# Side-chain changes in a minibinder against a MarR family regulator

The target was a MarR family DNA-binding transcriptional regulator from Actinomycetes: MDSTRSSATVEAYRLLIADVYQLAGLSRHTAEEIAREEGQSTARWHVLSVLSERPITVSAAARRLGLARQSVQRVVNELKDAGLVVASDNPDDARAPLVRLSDPGRETLARLDDAGGRHRSRLLAGTDLDEASLSQARTTIRQLIRMLSAPAPDEATR

The starting design was an 89-residue minibinder: MSFFDAFSQFMKRLMALNQALDRYVAAGNRDPELERALLAALERVEAAVRDLVRALDPGDDYEVSNLQHAQDVARFFRSLVRDQVAKGR

The two are predicted to dock like this:
């Protein structure tokens, strides 16, 4: 019989996960609010960011983003219609154009990145949070990530 | 209502649910008025998830991902609330 994990520890874990869910949702929503204030979306922001490094195909952008190619193609088409990206010939595959930022596209990405930075600075300035407390929280969260990523004991002996 | 607006409402209701849970637990899981408020807050979160389903563009991967997150969150909180209410018995 194993009673090495107290009921209180299990309960604290579940309450922490509830808060992690809320934090994740707030983070996703905040990013979308920032993007919408700049006339964009999180989808557009991420695609612009990937394209900023060098011209790439839609397939390559989709792989980096972990998204379906058709979804990224849809966003790229919106950005092309808005004048924020341009397509060019791909010397390695004529059927897969390279996409890059236009000058307005680079300016738009800069505004989005700046807005994101300002939001994070304002958020933290209103709190007592510092590097030490955030690092300590990160350590605990990373320990949980490692534990959840490990194979289950029964699966490990399969 | 747009998916963006529906998600904003979901997050507001989720915040209220988490606050109702905190109050219920702080009172020792036995206050009937706080229990009723907690259960009502959960129902409002679940209704907000249904609003997200109605507003969904199924071809938009970002909206699909956010809906899946909201569904997972609602299921987690229903189980958590059920267990906290049972603990007070």
């Amino acid at each position: 019989m194993d009673s090495t994990r107290s009921s209180a520890t299990v309960e604290a874990y579940r309450l922490l996960i509830a808060d992690v869910y809320q934090l994740a949702g707030l983070s996703r929503h905040t990013a979308e609010e920032i993007a919408r204030e700049e006339g964009q979306s999180t989808a557009r922001w991420h695609v612009l960011s990937v394209l900023s490094e060098r011209p790439i195909t839609v397939s390559a952008a989709a792989r980096r983003l972990g998204l379906a190619r058709q979804s990224v193609q849809r966003v790229v088409n919106e950005l092309k219609d808005a004048g924020l990206v341009v397509a060019s010939d791909n010397p390695d595959d004529a059927r897969a154009p390279l996409v890059r930022l236009s000058d307005p596209g680079r300016e738009t990405l800069a505004r989005l990145d700046d807005a994101g930075g300002r939001h994070r600075s304002r958020l933290l300035a209103g709190t007592d949070l510092d590097e030490a407390s955030l690092s300590q929280a990160r350590t605990t969260i990373r320990q949980l990530i490692r534990m959840l990523s490990a194979p289950a004991p029964d699966e490990a002996t399969r | 209502m747009s998916f963006f607006d529906a998600f904003s409402q979901f997050m507001k209701r989720l915040m209220a649910l988490n606050q109702a849970l905190d109050r219920y637990v702080a009172a020792g899981n036995r206050d009937p008025e706080l229990e009723r408020a907690l259960l009502a807050a959960l129902e409002r979160v679940e209704a907000a998830v249904r609003d997200l389903v109605r507003a969904l563009d199924p071809g938009d991967d970002y909206e699909v991902s956010n809906l899946q997150h909201a569904q997972d969150v609602a299921r987690f909180f229903r189980s958590l609330v059920r267990d906290q209410v049972a603990k007070g018995r």

The site was mostly helical. The binder's third helix ran along the target from Glu11 and Arg14, past Ala18 and Tyr21, to Arg28 and a patch around His46 and Leu67. Its first helix lay alongside, over target Gln22, Gly25 and His29.

All structures and binding outcomes here were computed predictions, and none was measured. Each trial was compared with its parent, the best design up to that point.

## 1. Asp61 to Asn, Tyr62 to Lys, Ser79 to Gln

The short version for these mutations: likely worse binding. In the parent, Asp61 hydrogen-bonded to target Ala68 and Ser71, Tyr62 lay against target Thr42, Ala43, His46 and Leu67, and Ser79 bonded to target Arg14. The variant could not be placed reliably, so losing the aromatic ring was only one possible cause.

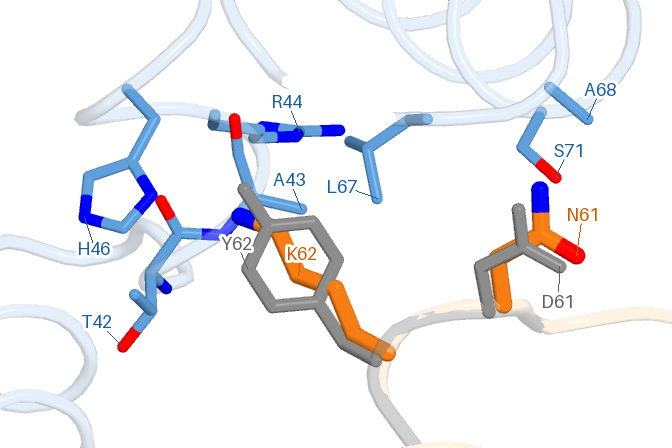
Binder Tyr62 to Lys and Asp61 to Asn on the parent's pose, with old side chains gray, new ones orange and target residues, including His46, Leu67 and Ser71, blue. Throughout, dashed lines are the polar contacts of just the one model drawn; some don't hold up in repeat predictions, and the text doesn't count them.

## 2. Ser8 to Leu, Phe76 to Val, Lys87 to Ala

Predicted binding, given these changes, dropped. Binder Ser8 had grazed target His29, Phe76 had covered target Arg14, Ile17, Ala18 and Tyr21, and Lys87 had paired with target Glu11. No dependable complex emerged, but valine would probably cover less surface, and alanine cannot form a salt bridge.

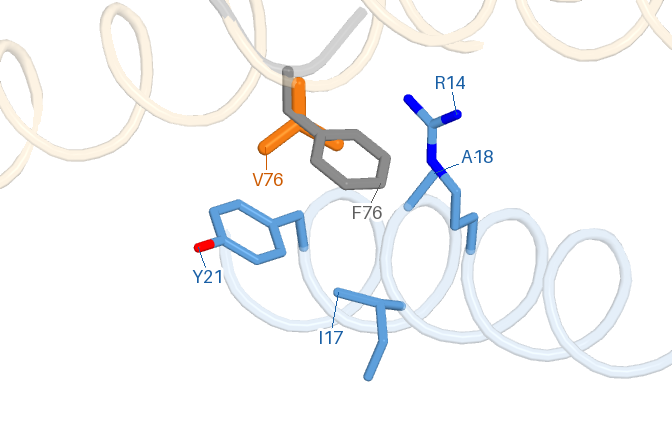
Binder Phe76 to Val, with target Arg14, Ile17, Ala18 and Tyr21.

## 3. Asn18 to Phe, Tyr62 to Asp, Phe77 to Leu

With these mutations made, modelled binding went down. Binder Asn18 had hydrogen-bonded to target Asp19 and Gln22, which a phenylalanine side chain cannot do. The rings that met target His46 and Ala18 also disappeared. The new pose was uncertain, and no single change could be blamed.

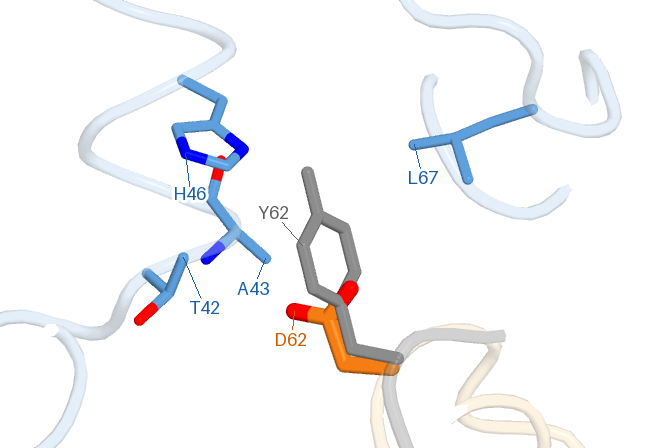
Binder Tyr62 to Asp on the parent's pose, with target Thr42, Ala43, His46 and Leu67.

## 4. Leu80 to Arg

This variant was predicted to be a worse binder than the parent. The binder's leucine had rested on target Arg14 and Leu15. A positive charge beside that arginine may have been repelled, although there was no trustworthy pose to show it.

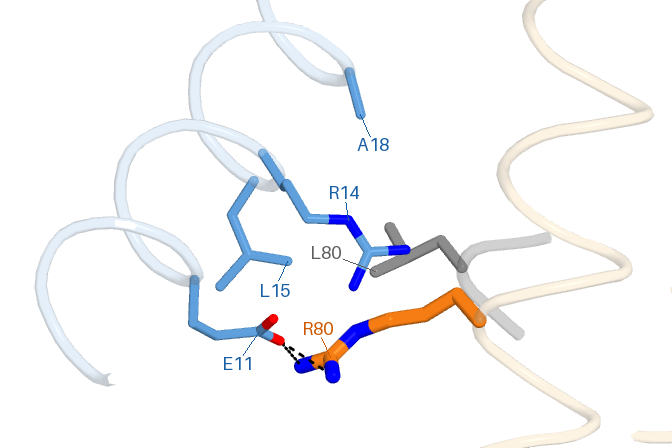
Binder Leu80 to Arg, with target Glu11, Arg14, Leu15 and Ala18.

## 5. Met11 to Leu, Ser65 to Asn, Phe76 to Leu

Against the target, this variant was predicted to perform on par with the parent. Binder Leu11 kept target Gly25 and Leu26 and added His29, while binder Asn65 lost the hydrogen bond to target Arg28. Binder Leu76 still covered target Ile17, Ala18 and Tyr21, suggesting that a ring was not essential there. The parent was retained.

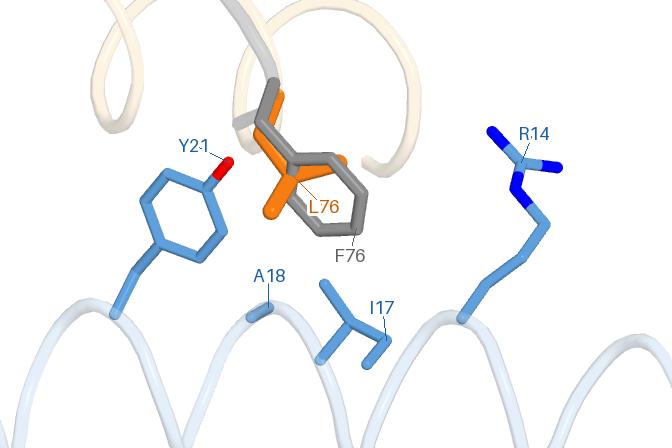
Binder Phe76 to Leu, with target Arg14, Ile17, Ala18 and Tyr21.

## 6. Leu14 to Pro, Leu21 to Phe, Asp61 to Asn

The computed outcome for engagement of the target was a loss. Binder Leu14 had leaned on target Gln22, Leu21 had brushed target Leu15, and Asp61 had bonded to target Ala68 and Ser71. The variant's placement was unresolved. Proline may have disrupted the first helix, though Asn61 also featured in the weaker prediction of trial 1.

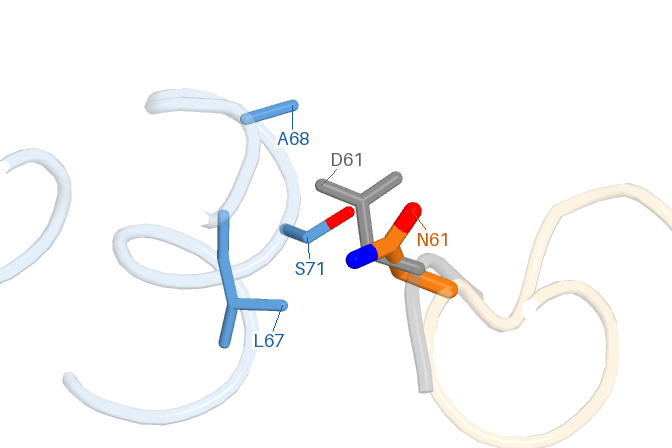
Binder Asp61 to Asn, with target Leu67, Ala68 and Ser71.

## 7. Lys87 to Arg

The short version for this swap: likely no change in binding. The binder's arginine formed a salt bridge with target Glu11 just as lysine had, so either positive side chain seemed to serve. Lysine stayed.

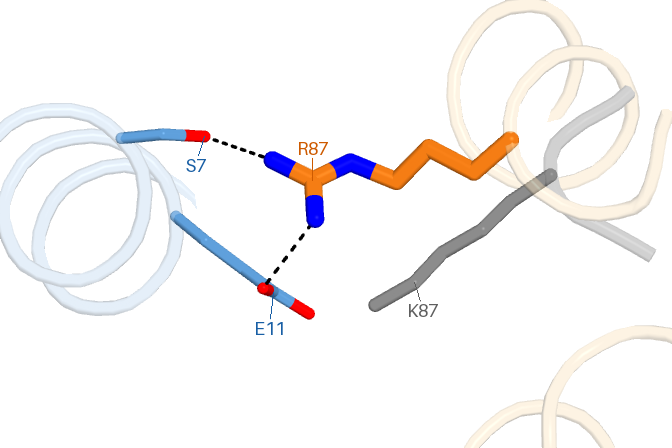
Binder Lys87 to Arg, with target Ser7 and Glu11.

## 8. Asp60 to Trp, Asn66 to Gln, Val73 to Leu

Expected binding, given these mutations, fell. In the parent, Asp60 skimmed target Arg74 from a loop, Asn66 hydrogen-bonded to target Arg28, and Val73 met target Tyr21. Every replacement was larger, so crowding was plausible, but the complex was too uncertain to locate a clash.

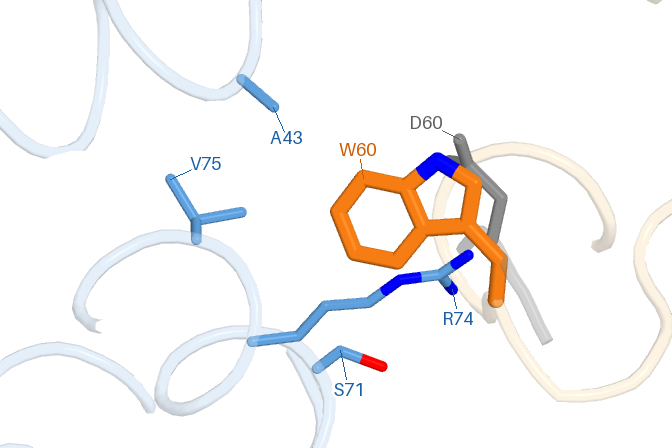
Binder Asp60 to Trp, with target Ala43, Ser71, Arg74 and Val75.

## 9. Asp57 to Leu, Tyr62 to Trp, Phe77 to Tyr

With these changes in place, predicted binding stayed put. Binder Leu57 gave up the salt bridge to target Arg74. Binder Trp62 kept target Ala43 and Leu67 but lost Thr42 and His46, while binder Tyr77 still met target Ala18. The lost contacts appeared dispensable in this combination, which was not carried forward.

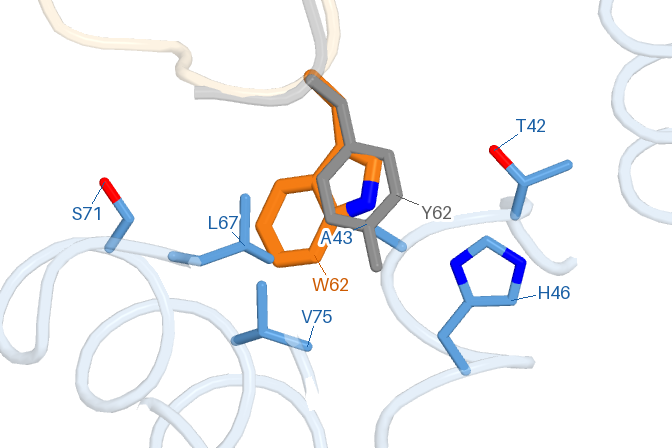
Binder Tyr62 to Trp, with target Thr42, Ala43, His46 and Leu67.

## 10. Ala26 to Glu

This variant was modelled to be about as good a binder as the parent. Neither side chain at this position in the binder's first helix made lasting contact with the target, which probably explained the indifference. Alanine stayed.

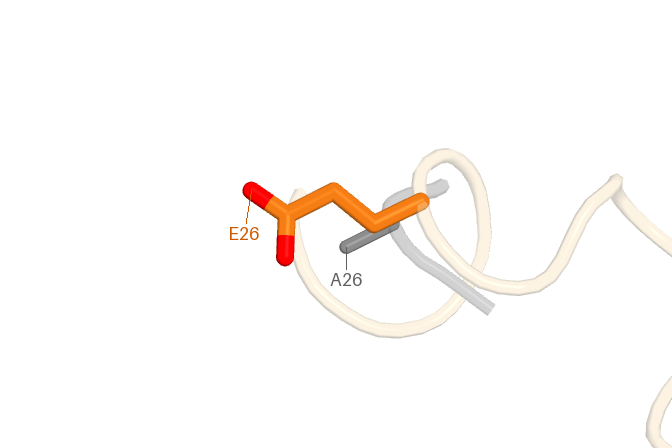
Binder Ala26 to Glu, with no target residue close enough to draw.

## 11. Asp83 to Glu

Against the target, this variant's predicted performance matched the parent's. The binder's salt bridge to target Arg14 survived the extra methylene, suggesting some latitude in the acid's length. Aspartate was retained.

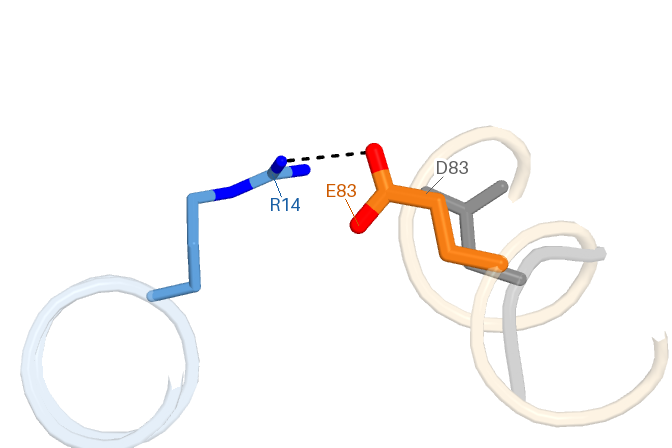
Binder Asp83 to Glu, with target Arg14.

## 12. Ser8 to Thr, Met11 to Gln, Asn18 to Arg

The predicted outcome for binding was essentially no change. Binder Thr8 gained a hydrogen bond to target His29, and binder Gln11 added one to the backbone of target Gly25 while preserving methionine's packing. Binder Arg18 traded hydrogen bonds to target Asp19 and Gln22 for a salt bridge with Asp19. The new polar contacts may only have repaid the cost of shedding water, and the parent stood.

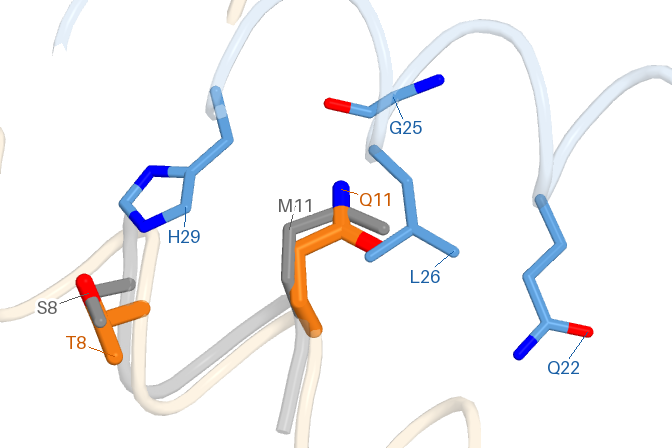
Binder Met11 to Gln and Ser8 to Thr, with target Gln22, Gly25, Leu26 and His29.

## 13. Asn66 to Asp, His69 to Phe, Val73 to Ala

The short version for this set: likely far better binding. Binder Asp66 turned a hydrogen bond with target Arg28 into a salt bridge. Binder Phe69 lost histidine's bond to the backbone of target Tyr21 but spread across Tyr21, Ala24, Gly25 and Arg28, and the smaller binder Ala73 still touched target Tyr21. Elsewhere, binder Met15 settled against target Gln22, and binder Gln84 lost its bond to target Glu11.

Charge pairing and a closer fit between helices could both have contributed, but this trial could not separate them. The variant became the parent.

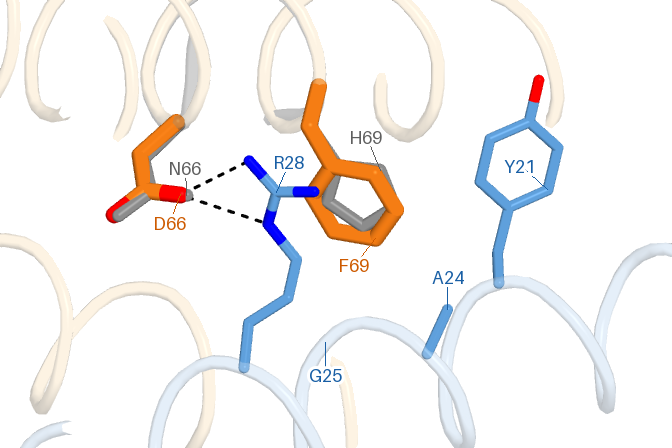
Binder His69 to Phe and Asn66 to Asp, with target Tyr21, Ala24, Gly25 and Arg28.

## 14. Phe69 to His

Computed binding, given this reversion, stayed level. The binder's histidine lost phenylalanine's contact with target Arg28, but covered Tyr21, Ala24 and Gly25 and hydrogen-bonded to the backbones of Tyr21 and Gly25. Either ring seemed adequate, which pointed to binder Asp66, Ala73 or both as the source of the preceding gain. Phe69 was kept.

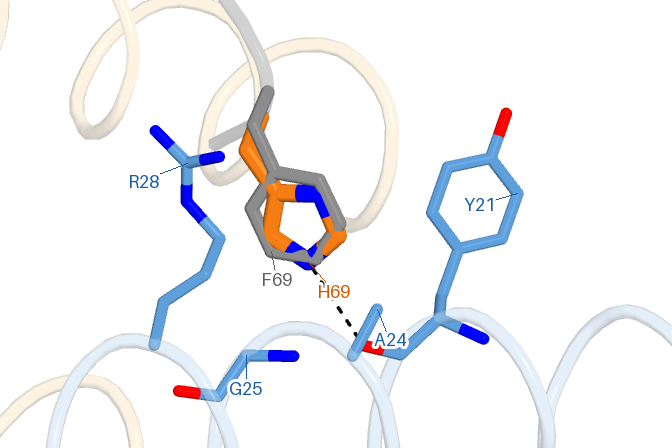
Binder Phe69 to His, with target Tyr21, Ala24, Gly25 and Arg28.

## 15. Met15 to Thr

With this mutation in the binder's first helix, predicted binding went up. Methionine had only rested against target Gln22, whereas threonine kept that contact and added a hydrogen bond. A small hydroxyl-bearing side chain probably suited the glutamine's amide better. Thr15 was carried into the new parent.

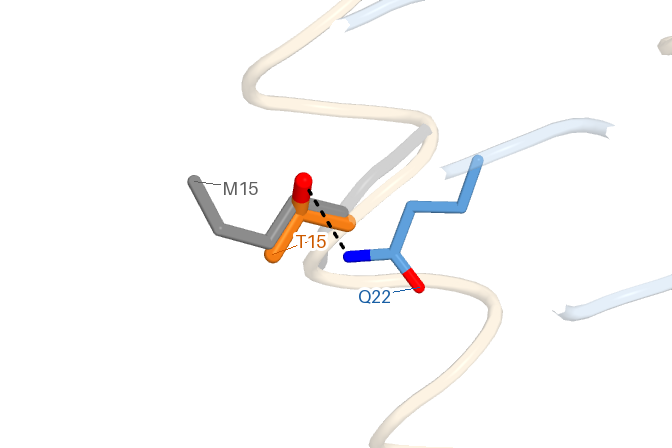
Binder Met15 to Thr, with target Gln22.

## 16. Ser65 to Asp

This variant was expected to bind about as well as the parent. Binder Ser65 had hydrogen-bonded to target Arg28 through both backbone and side chain, and aspartate substituted a salt bridge. With binder Asp66 already paired to that arginine, a second acid perhaps had little to add. Serine stayed.

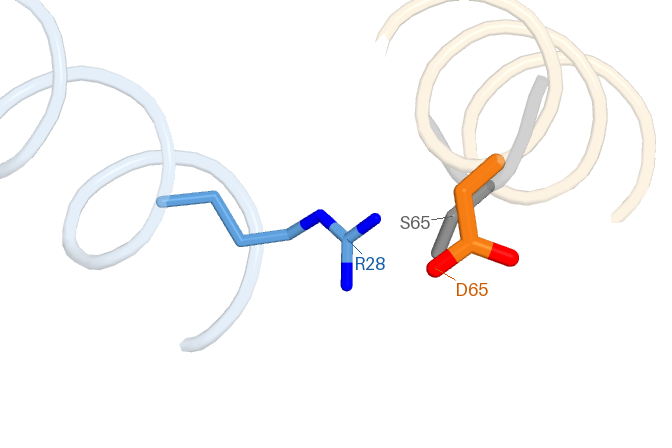
Binder Ser65 to Asp, with target Arg28.

## 17. Ser8 to Ala

Against the target, this variant performed on par with the parent in the prediction. Binder residue 8 only brushed target His29 before and after, so its hydroxyl apparently contributed little. The parent was unchanged.

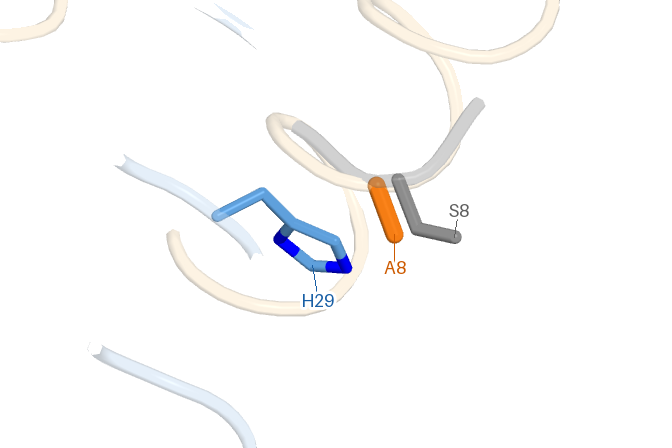
Binder Ser8 to Ala, with target His29.

## 18. Phe69 to Val

The modelled outcome for binding was a large loss. Where the binder's ring had spanned target Tyr21, Ala24, Gly25 and Arg28, valine scarcely reached Tyr21. Binder Asp61 also lost its packing against target Leu67, and binder Ser65 its backbone bond to target Arg28. The short, branched side chain probably left empty a space that either ring could fill. Phe69 stayed.

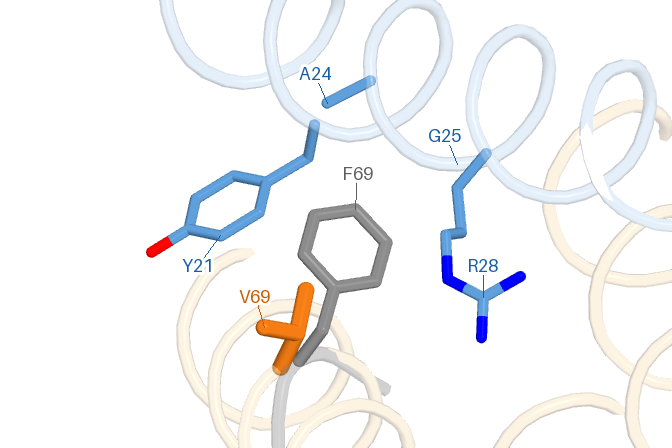
Binder Phe69 to Val, with target Tyr21, Ala24, Gly25 and Arg28.

## The final design and what the target wants

The best design came from trial 15 and was predicted to bind far better than the start. It carried Met15 to Thr, Asn66 to Asp, His69 to Phe and Val73 to Ala: MSFFDAFSQFMKRLTALNQALDRYVAAGNRDPELERALLAALERVEAAVRDLVRALDPGDDYEVSDLQFAQDAARFFRSLVRDQVAKGR

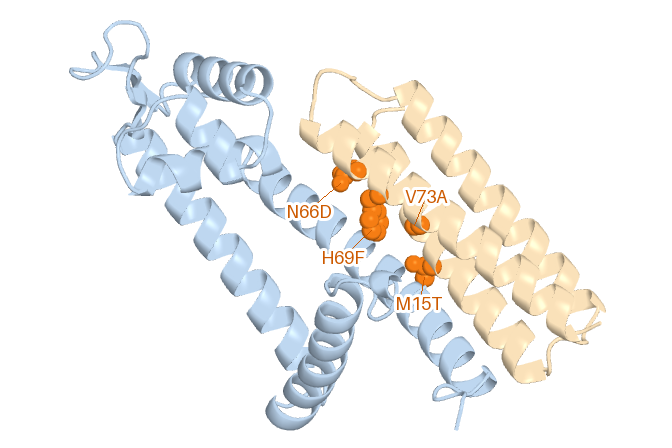
The final complex, with the target pale blue, the binder pale orange and side chains that differ from the start as orange spheres.

The predictions favored a ring, Phe or His, at binder position 69, lying over target Tyr21, Ala24 and Gly25. Around it they favored an acid at binder position 66 facing target Arg28 together with a small residue at 73, a pair never tested separately. On the binder's first helix, they preferred threonine to methionine at 15, where it could hydrogen-bond to target Gln22.

Variants that held their predicted binding also kept an aromatic at binder position 62, a sizeable hydrophobe at 76, an acid at 83 for target Arg14 and a base at 87 for target Glu11. Extra polar contacts from binder positions 8 and 11 brought no net gain in the combination tried.

The clearest things to avoid in the binder were valine at 69 and arginine at 80. Charged residues at 62, asparagine at 61, valine at 76 and proline in the first helix were also suspect, though each was tried only alongside other mutations.